The target was the RapH N-terminal domain-containing protein of Bacillus altitudinis, possibly a single domain of it, and the binder was a 120-residue nanobody.

Target sequence: MASIPSPVVAIKINEWYKHIKRFNVKEAQKLREEVRKEINVMEEDEQAVLYFQLMEFRHQLMTDYVQPSKEPLEKSDYLKAIEGQGKKMSAIILF

Starting nanobody sequence: EVQLVESGGGLVQPGGSLRLSCAASGFTFSKAVMAWFRQAPGKEREFVAESFWFGGTHYGASVVGRFTMSRDDSKNTVYLQMNSLRAEDTAVYYCAAFTGGRREPLSIYWGQGTLVTVSS

The site centered on the target's helical stretch from Glu46 to Arg58, which mixes polar side chains with hydrophobic Val49, Leu50, Leu54 and Phe57. Numbering is sequential along each chain rather than by an antibody scheme. All structures and binding changes were computed from modelled interfaces, not measured. Each trial was built on and compared with the working design, the best one so far.

Trial 1 combined H58L in CDR2 with R102E in CDR3. The binder's His58 had rested against target Tyr17, while Arg102 hydrogen-bonded to the backbone of target Ile39, made a backbone hydrogen bond with Glu46 and touched Val49. Predicted binding was greatly reduced, with no reliable pose. A carboxylate probably suited this acidic region poorly, although H58L may have contributed.

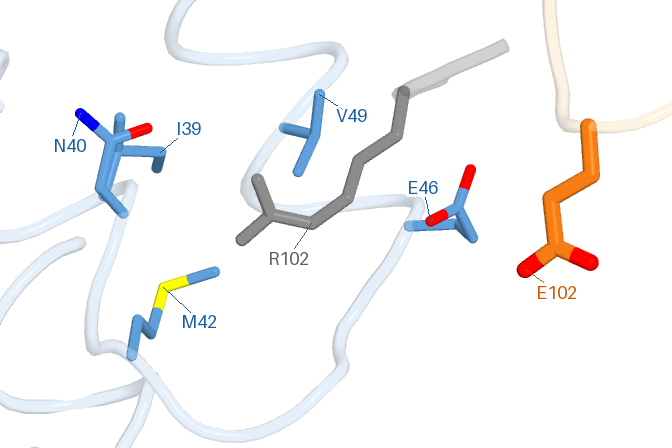
R102E overlaid on the earlier pose near target Ile39, Glu46 and Val49, with the old side chain gray, the new one orange and target residues blue. Dashes in these pictures mark polar contacts in a single prediction; the discussion ignores those that don't recur across predictions.

Trial 2 paired T57I, at a CDR2 position without steady target contact, with G101S in CDR3, where the glycine backbone hydrogen-bonded to target Gln53. Predicted binding was essentially unchanged, and neither mutation was kept. Ser101 preserved that bond and Ile57 stayed uninvolved. Target Glu46 gained a salt bridge to binder Lys31 but lost its hydrogen bond with Arg102, possibly an even trade.

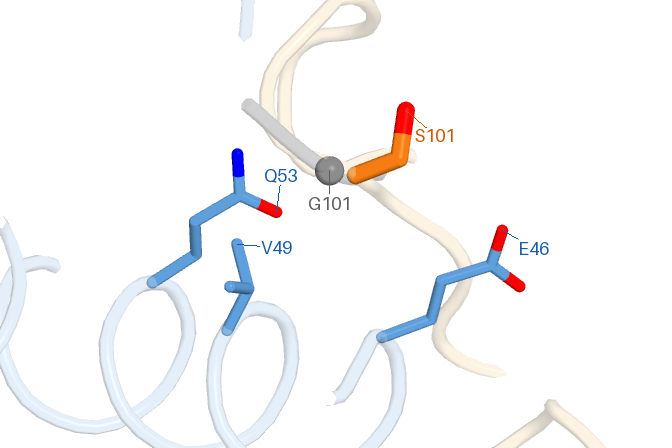
G101S beside target Glu46, Val49 and Gln53.

Trial 3 introduced F52Y in CDR2, where phenylalanine lay against target Tyr51, and G101K at the glycine bonded to target Gln53. The pair was predicted to be very harmful. No dependable pose emerged; either a buried hydroxyl or a long, charged lysine could have disturbed the fit.

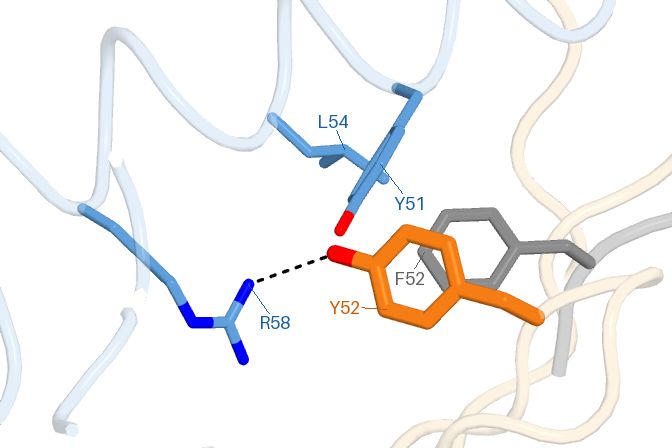
F52Y near target Tyr51, Leu54 and Arg58.

Trial 4 made V33I in CDR1, where valine touched target Leu50, and S107K at a CDR3 serine with no consistent contact. Predicted binding improved, and both mutations entered the working design. Ile33 reached target Leu50, Tyr51 and Leu54, whereas Lys107 only grazed Ala81. Fuller hydrophobic packing was a plausible cause, though neither mutation was tested alone.

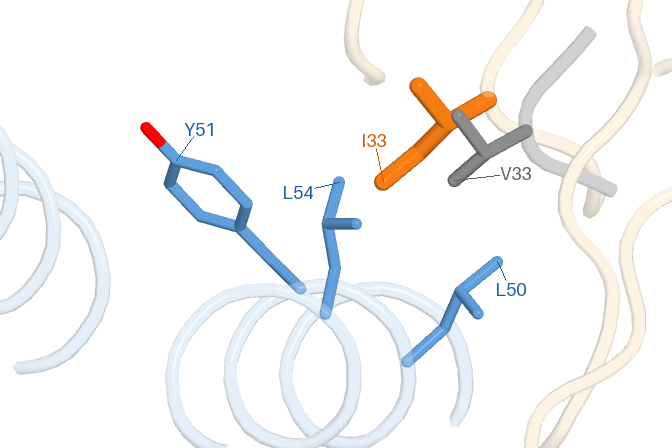
V33I against target Leu50, Tyr51 and Leu54.

Trial 5 tested R102S alone. In the working design, this arginine formed a salt bridge with target Glu44 in addition to its contacts with Ile39, Glu46 and Val49. Predicted binding was sharply reduced, and the nanobody could not be placed confidently. Serine presumably lacked the reach and charge to replace arginine.

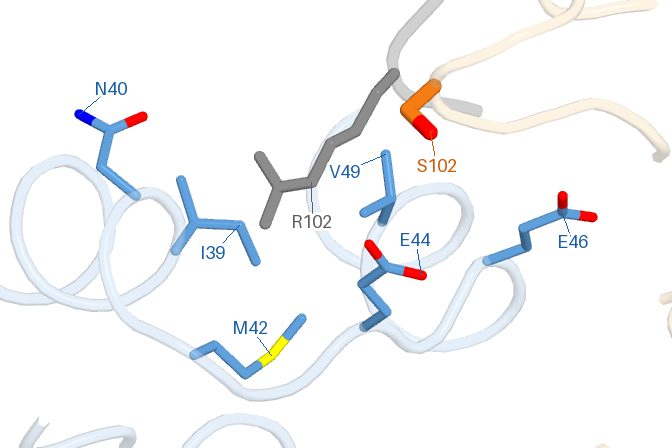
R102S among target Ile39, Glu44, Glu46 and Val49.

Trial 6 changed the same arginine with R102N and added G100S, at a CDR3 glycine that brushed target Leu50 and Gln53. This combination was predicted to be strongly harmful and left the pose uncertain. Neutral asparagine could not form the salt bridge, which may have been enough regardless of Ser100.

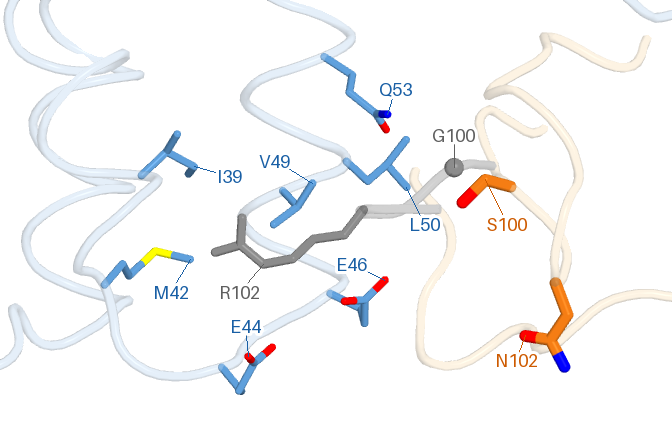
R102N and G100S overlaid on the earlier pose near target Glu44, Glu46, Leu50 and Gln53.

Trial 7 examined W53F in CDR2, where tryptophan contacted target Ala10, Gln47 and Ala48. The mutation was predicted to be harmless but offered no clear gain and was not retained. Phe53 kept Gln47 and Ala48 and exchanged Ala10 for Leu50, suggesting that either aromatic ring could serve.

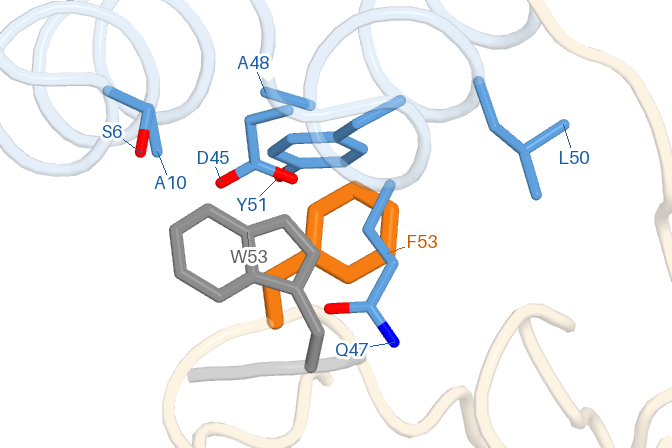
W53F near target Ala10, Gln47, Ala48 and Leu50.

Trial 8 made K31R in CDR1, replacing a lysine that leaned on target Gln47. Predicted binding was greatly reduced. Arg31 kept the positive charge and touched both Glu46 and Gln47, so the contacts did not explain the loss.

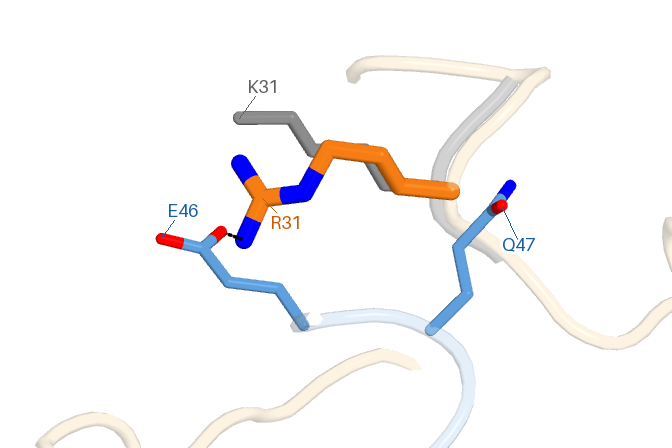
K31R beside target Glu46 and Gln47.

Trial 9 introduced L106Y in CDR3, where leucine packed against target Gln53 and Phe57. Tyrosine was predicted to be very harmful, and no convincing pose remained. Its polar hydroxyl may have been hard to accommodate on this largely hydrophobic surface.

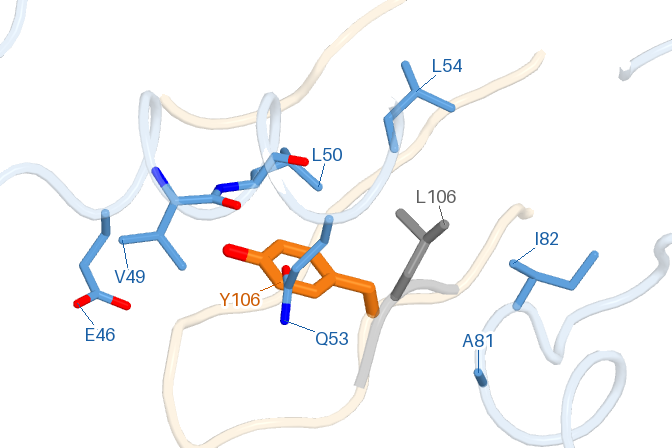
L106Y overlaid on the earlier pose near target Leu50, Gln53 and Leu54.

Trial 10 joined F98W, at a CDR3 phenylalanine resting on target Leu54, with R102N at the arginine paired with target Glu44. Predicted binding was severely reduced, without a settled pose. Removing the arginine could have accounted for this, leaving the effect of tryptophan unknown.

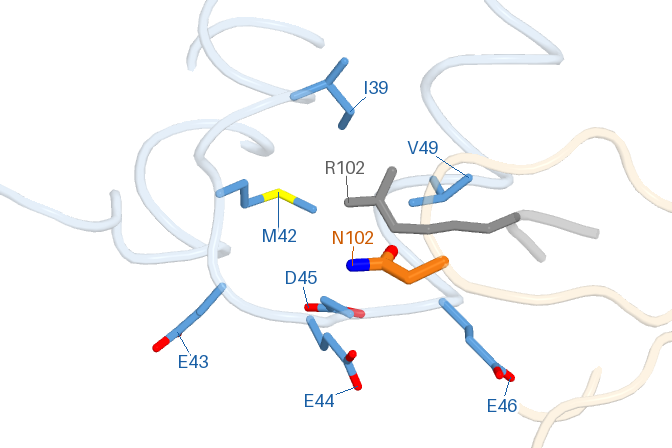
R102N near target Ile39, Glu44, Glu46 and Val49.

Trial 11 combined S30Y in CDR1, where the serine backbone hydrogen-bonded to target Gln47, with F98E at the ring covering target Leu54. Together they were predicted to be highly harmful, and the pose became unreliable. Placing a charge against leucine was a likely cost, although the bulkier Tyr30 could also have interfered.

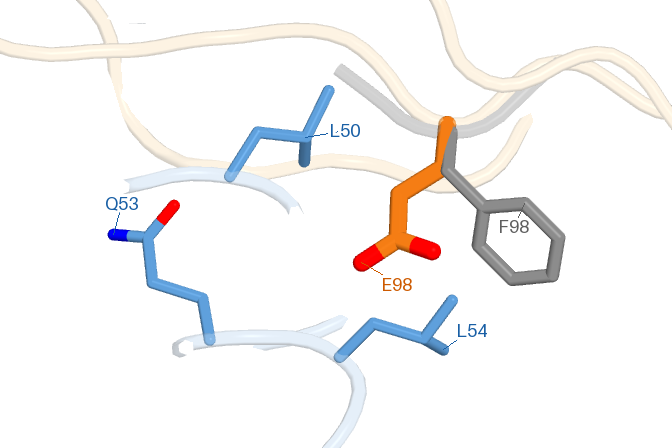
F98E overlaid on the earlier pose beside target Leu50, Gln53 and Leu54.

Trial 12 made P105V and K107N in CDR3, whose original residues only skimmed target Gln53 and Ala81, respectively. Predicted binding was markedly reduced, with no trustworthy pose. Such light contacts explained little, but losing proline's rigidity may have altered the loop.

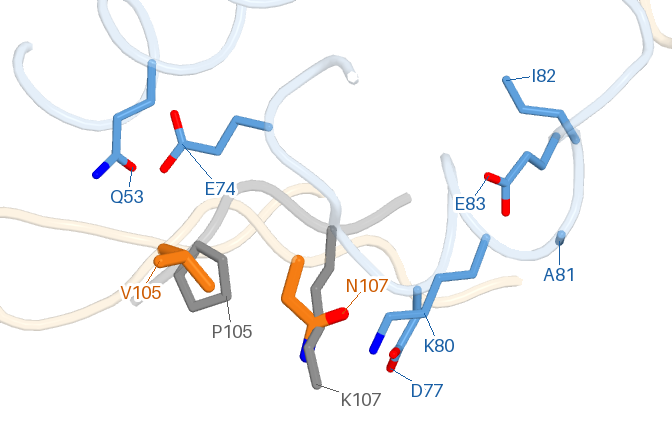
P105V and K107N near target Gln53, Asp77 and Ala81.

Trial 13 paired F54G in CDR2 with L106F. The binder's Phe54 had lightly touched target Ala10, Asn14 and Tyr51, while Leu106 contacted Gln53 and Phe57. The pair was predicted to be helpful and was carried forward. Gly54 made no steady contact, but Phe106 spread across target Leu50, Gln53, Leu54, Phe57 and Tyr78, and binder Ile108 also reached Phe57. A broad ring without tyrosine's hydroxyl plausibly suited this surface, though F54G may have shared the credit.

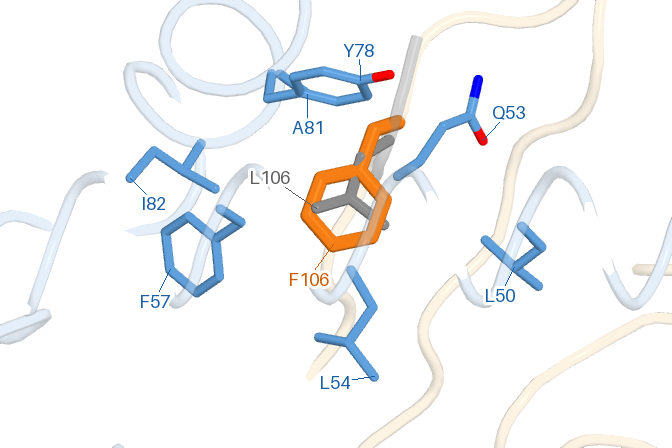
L106F among target Leu50, Gln53, Leu54, Phe57 and Tyr78.

Trial 14 revisited G101S on its own, at the glycine whose backbone bonded to target Gln53. Predicted binding improved, and serine joined the working design. The bond persisted, and target Glu46 again gained a salt bridge to Lys31 while losing its bond with Arg102; framework Arg45 also reached target Ile93. Because similar changes at Glu46 brought no gain in trial 2, the benefit may have depended on the intervening mutations or the absence of T57I.

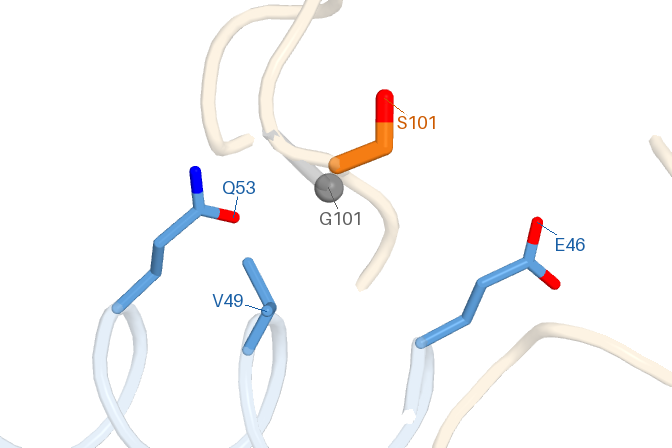
G101S near target Glu46, Val49 and Gln53.

Trial 15 introduced G100A and S101A, at the glycine bordering target Leu50 and Gln53 and the serine bonded to Gln53. Predicted binding was greatly reduced, and no clear pose was found. Alanine can still form backbone hydrogen bonds, so crowding or restricted backbone angles at position 100 seemed plausible, though loss of the serine hydroxyl could not be excluded.

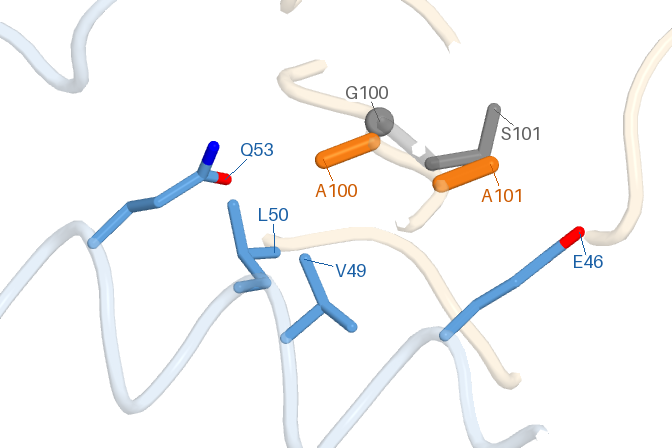
G100A and S101A beside target Glu46, Leu50 and Gln53.

Trial 16 tested F106D, replacing the ring that covered target Leu50, Gln53, Leu54 and Phe57. Aspartate was predicted to be severely harmful and gave no credible pose. It probably both removed hydrophobic packing and put a charge against a nonpolar patch.

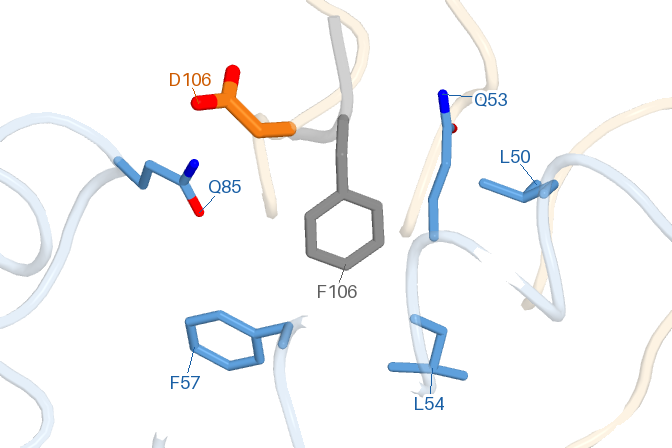
F106D overlaid on the earlier pose near target Leu50, Gln53, Leu54 and Phe57.

Trial 17 combined G54N and G100V, at glycines that made only glancing contact, the first with target Gln47 and the second with Leu50 and Gln53. Predicted binding was sharply reduced, and the pose was unresolved. Branched valine may have crowded the target helix, but Asn54 was not tested separately.

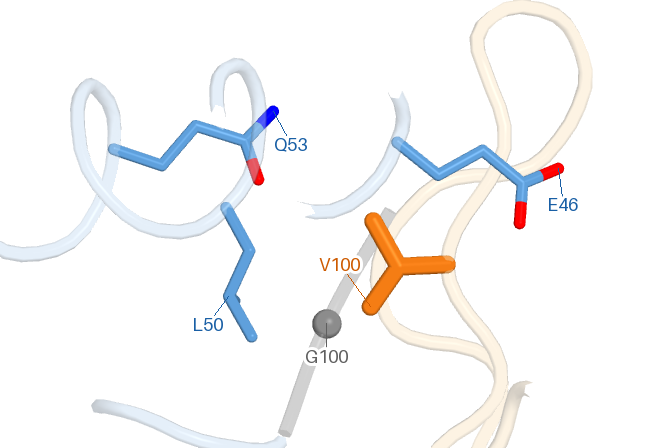
G100V near target Glu46, Leu50 and Gln53.

Trial 18 made the reversions I33V and F106L. Ile33 had contacted target Leu50 and Tyr51, and Phe106 had covered Leu50, Gln53, Leu54 and Phe57. The pair was predicted to be very harmful. Val33 lost Tyr51, while Leu106 lost Leu50 and Leu54 but gained Tyr78. This supported a joint role for the larger side chains in covering the hydrophobic patch.

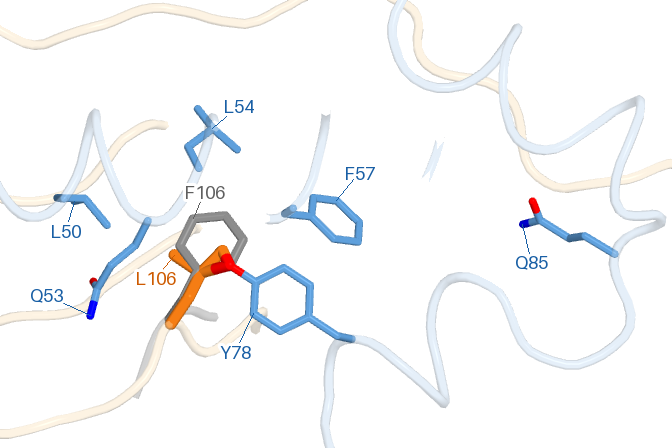
F106L among target Leu50, Gln53, Leu54, Phe57 and Tyr78.

The best design overall came from trial 14 and carried V33I, F54G, G101S, L106F and S107K. Its modelled interface was confident, and its predicted binding was greatly improved over the start.

Final nanobody sequence: EVQLVESGGGLVQPGGSLRLSCAASGFTFSKAIMAWFRQAPGKEREFVAESFWGGGTHYGASVVGRFTMSRDDSKNTVYLQMNSLRAEDTAVYYCAAFTGSRREPFKIYWGQGTLVTVSS

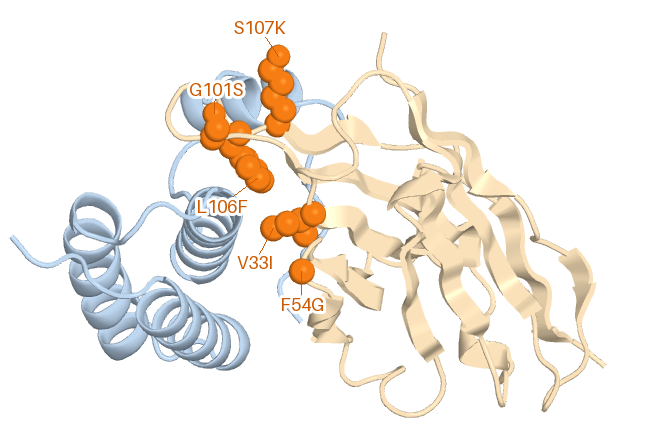
The whole final complex, with the target pale blue, the binder pale orange and side chains that differ from the start as orange spheres.

For this target, the predictions favored hydrophobic coverage of Leu50, Tyr51, Leu54 and Phe57, supplied by binder Ile33, Phe52, Phe98 and Phe106, with tryptophan or phenylalanine at position 53 beside target Gln47. Around that core, they favored complementary charges: binder Arg102 at target Glu44 and the Ile39 backbone, and Lys31 at Glu46. Binder Glu50 paired with target Arg58 but was never varied. Next to target Gln53, the preferred residues were glycine at binder position 100 and serine at 101.

The predictions argued against serine at binder position 102, arginine at 31, and tyrosine or aspartate at 106. Every other replacement of Arg102, and every replacement of Gly100 or Phe98, was also disfavored, although these appeared only in combinations and their individual costs remained uncertain.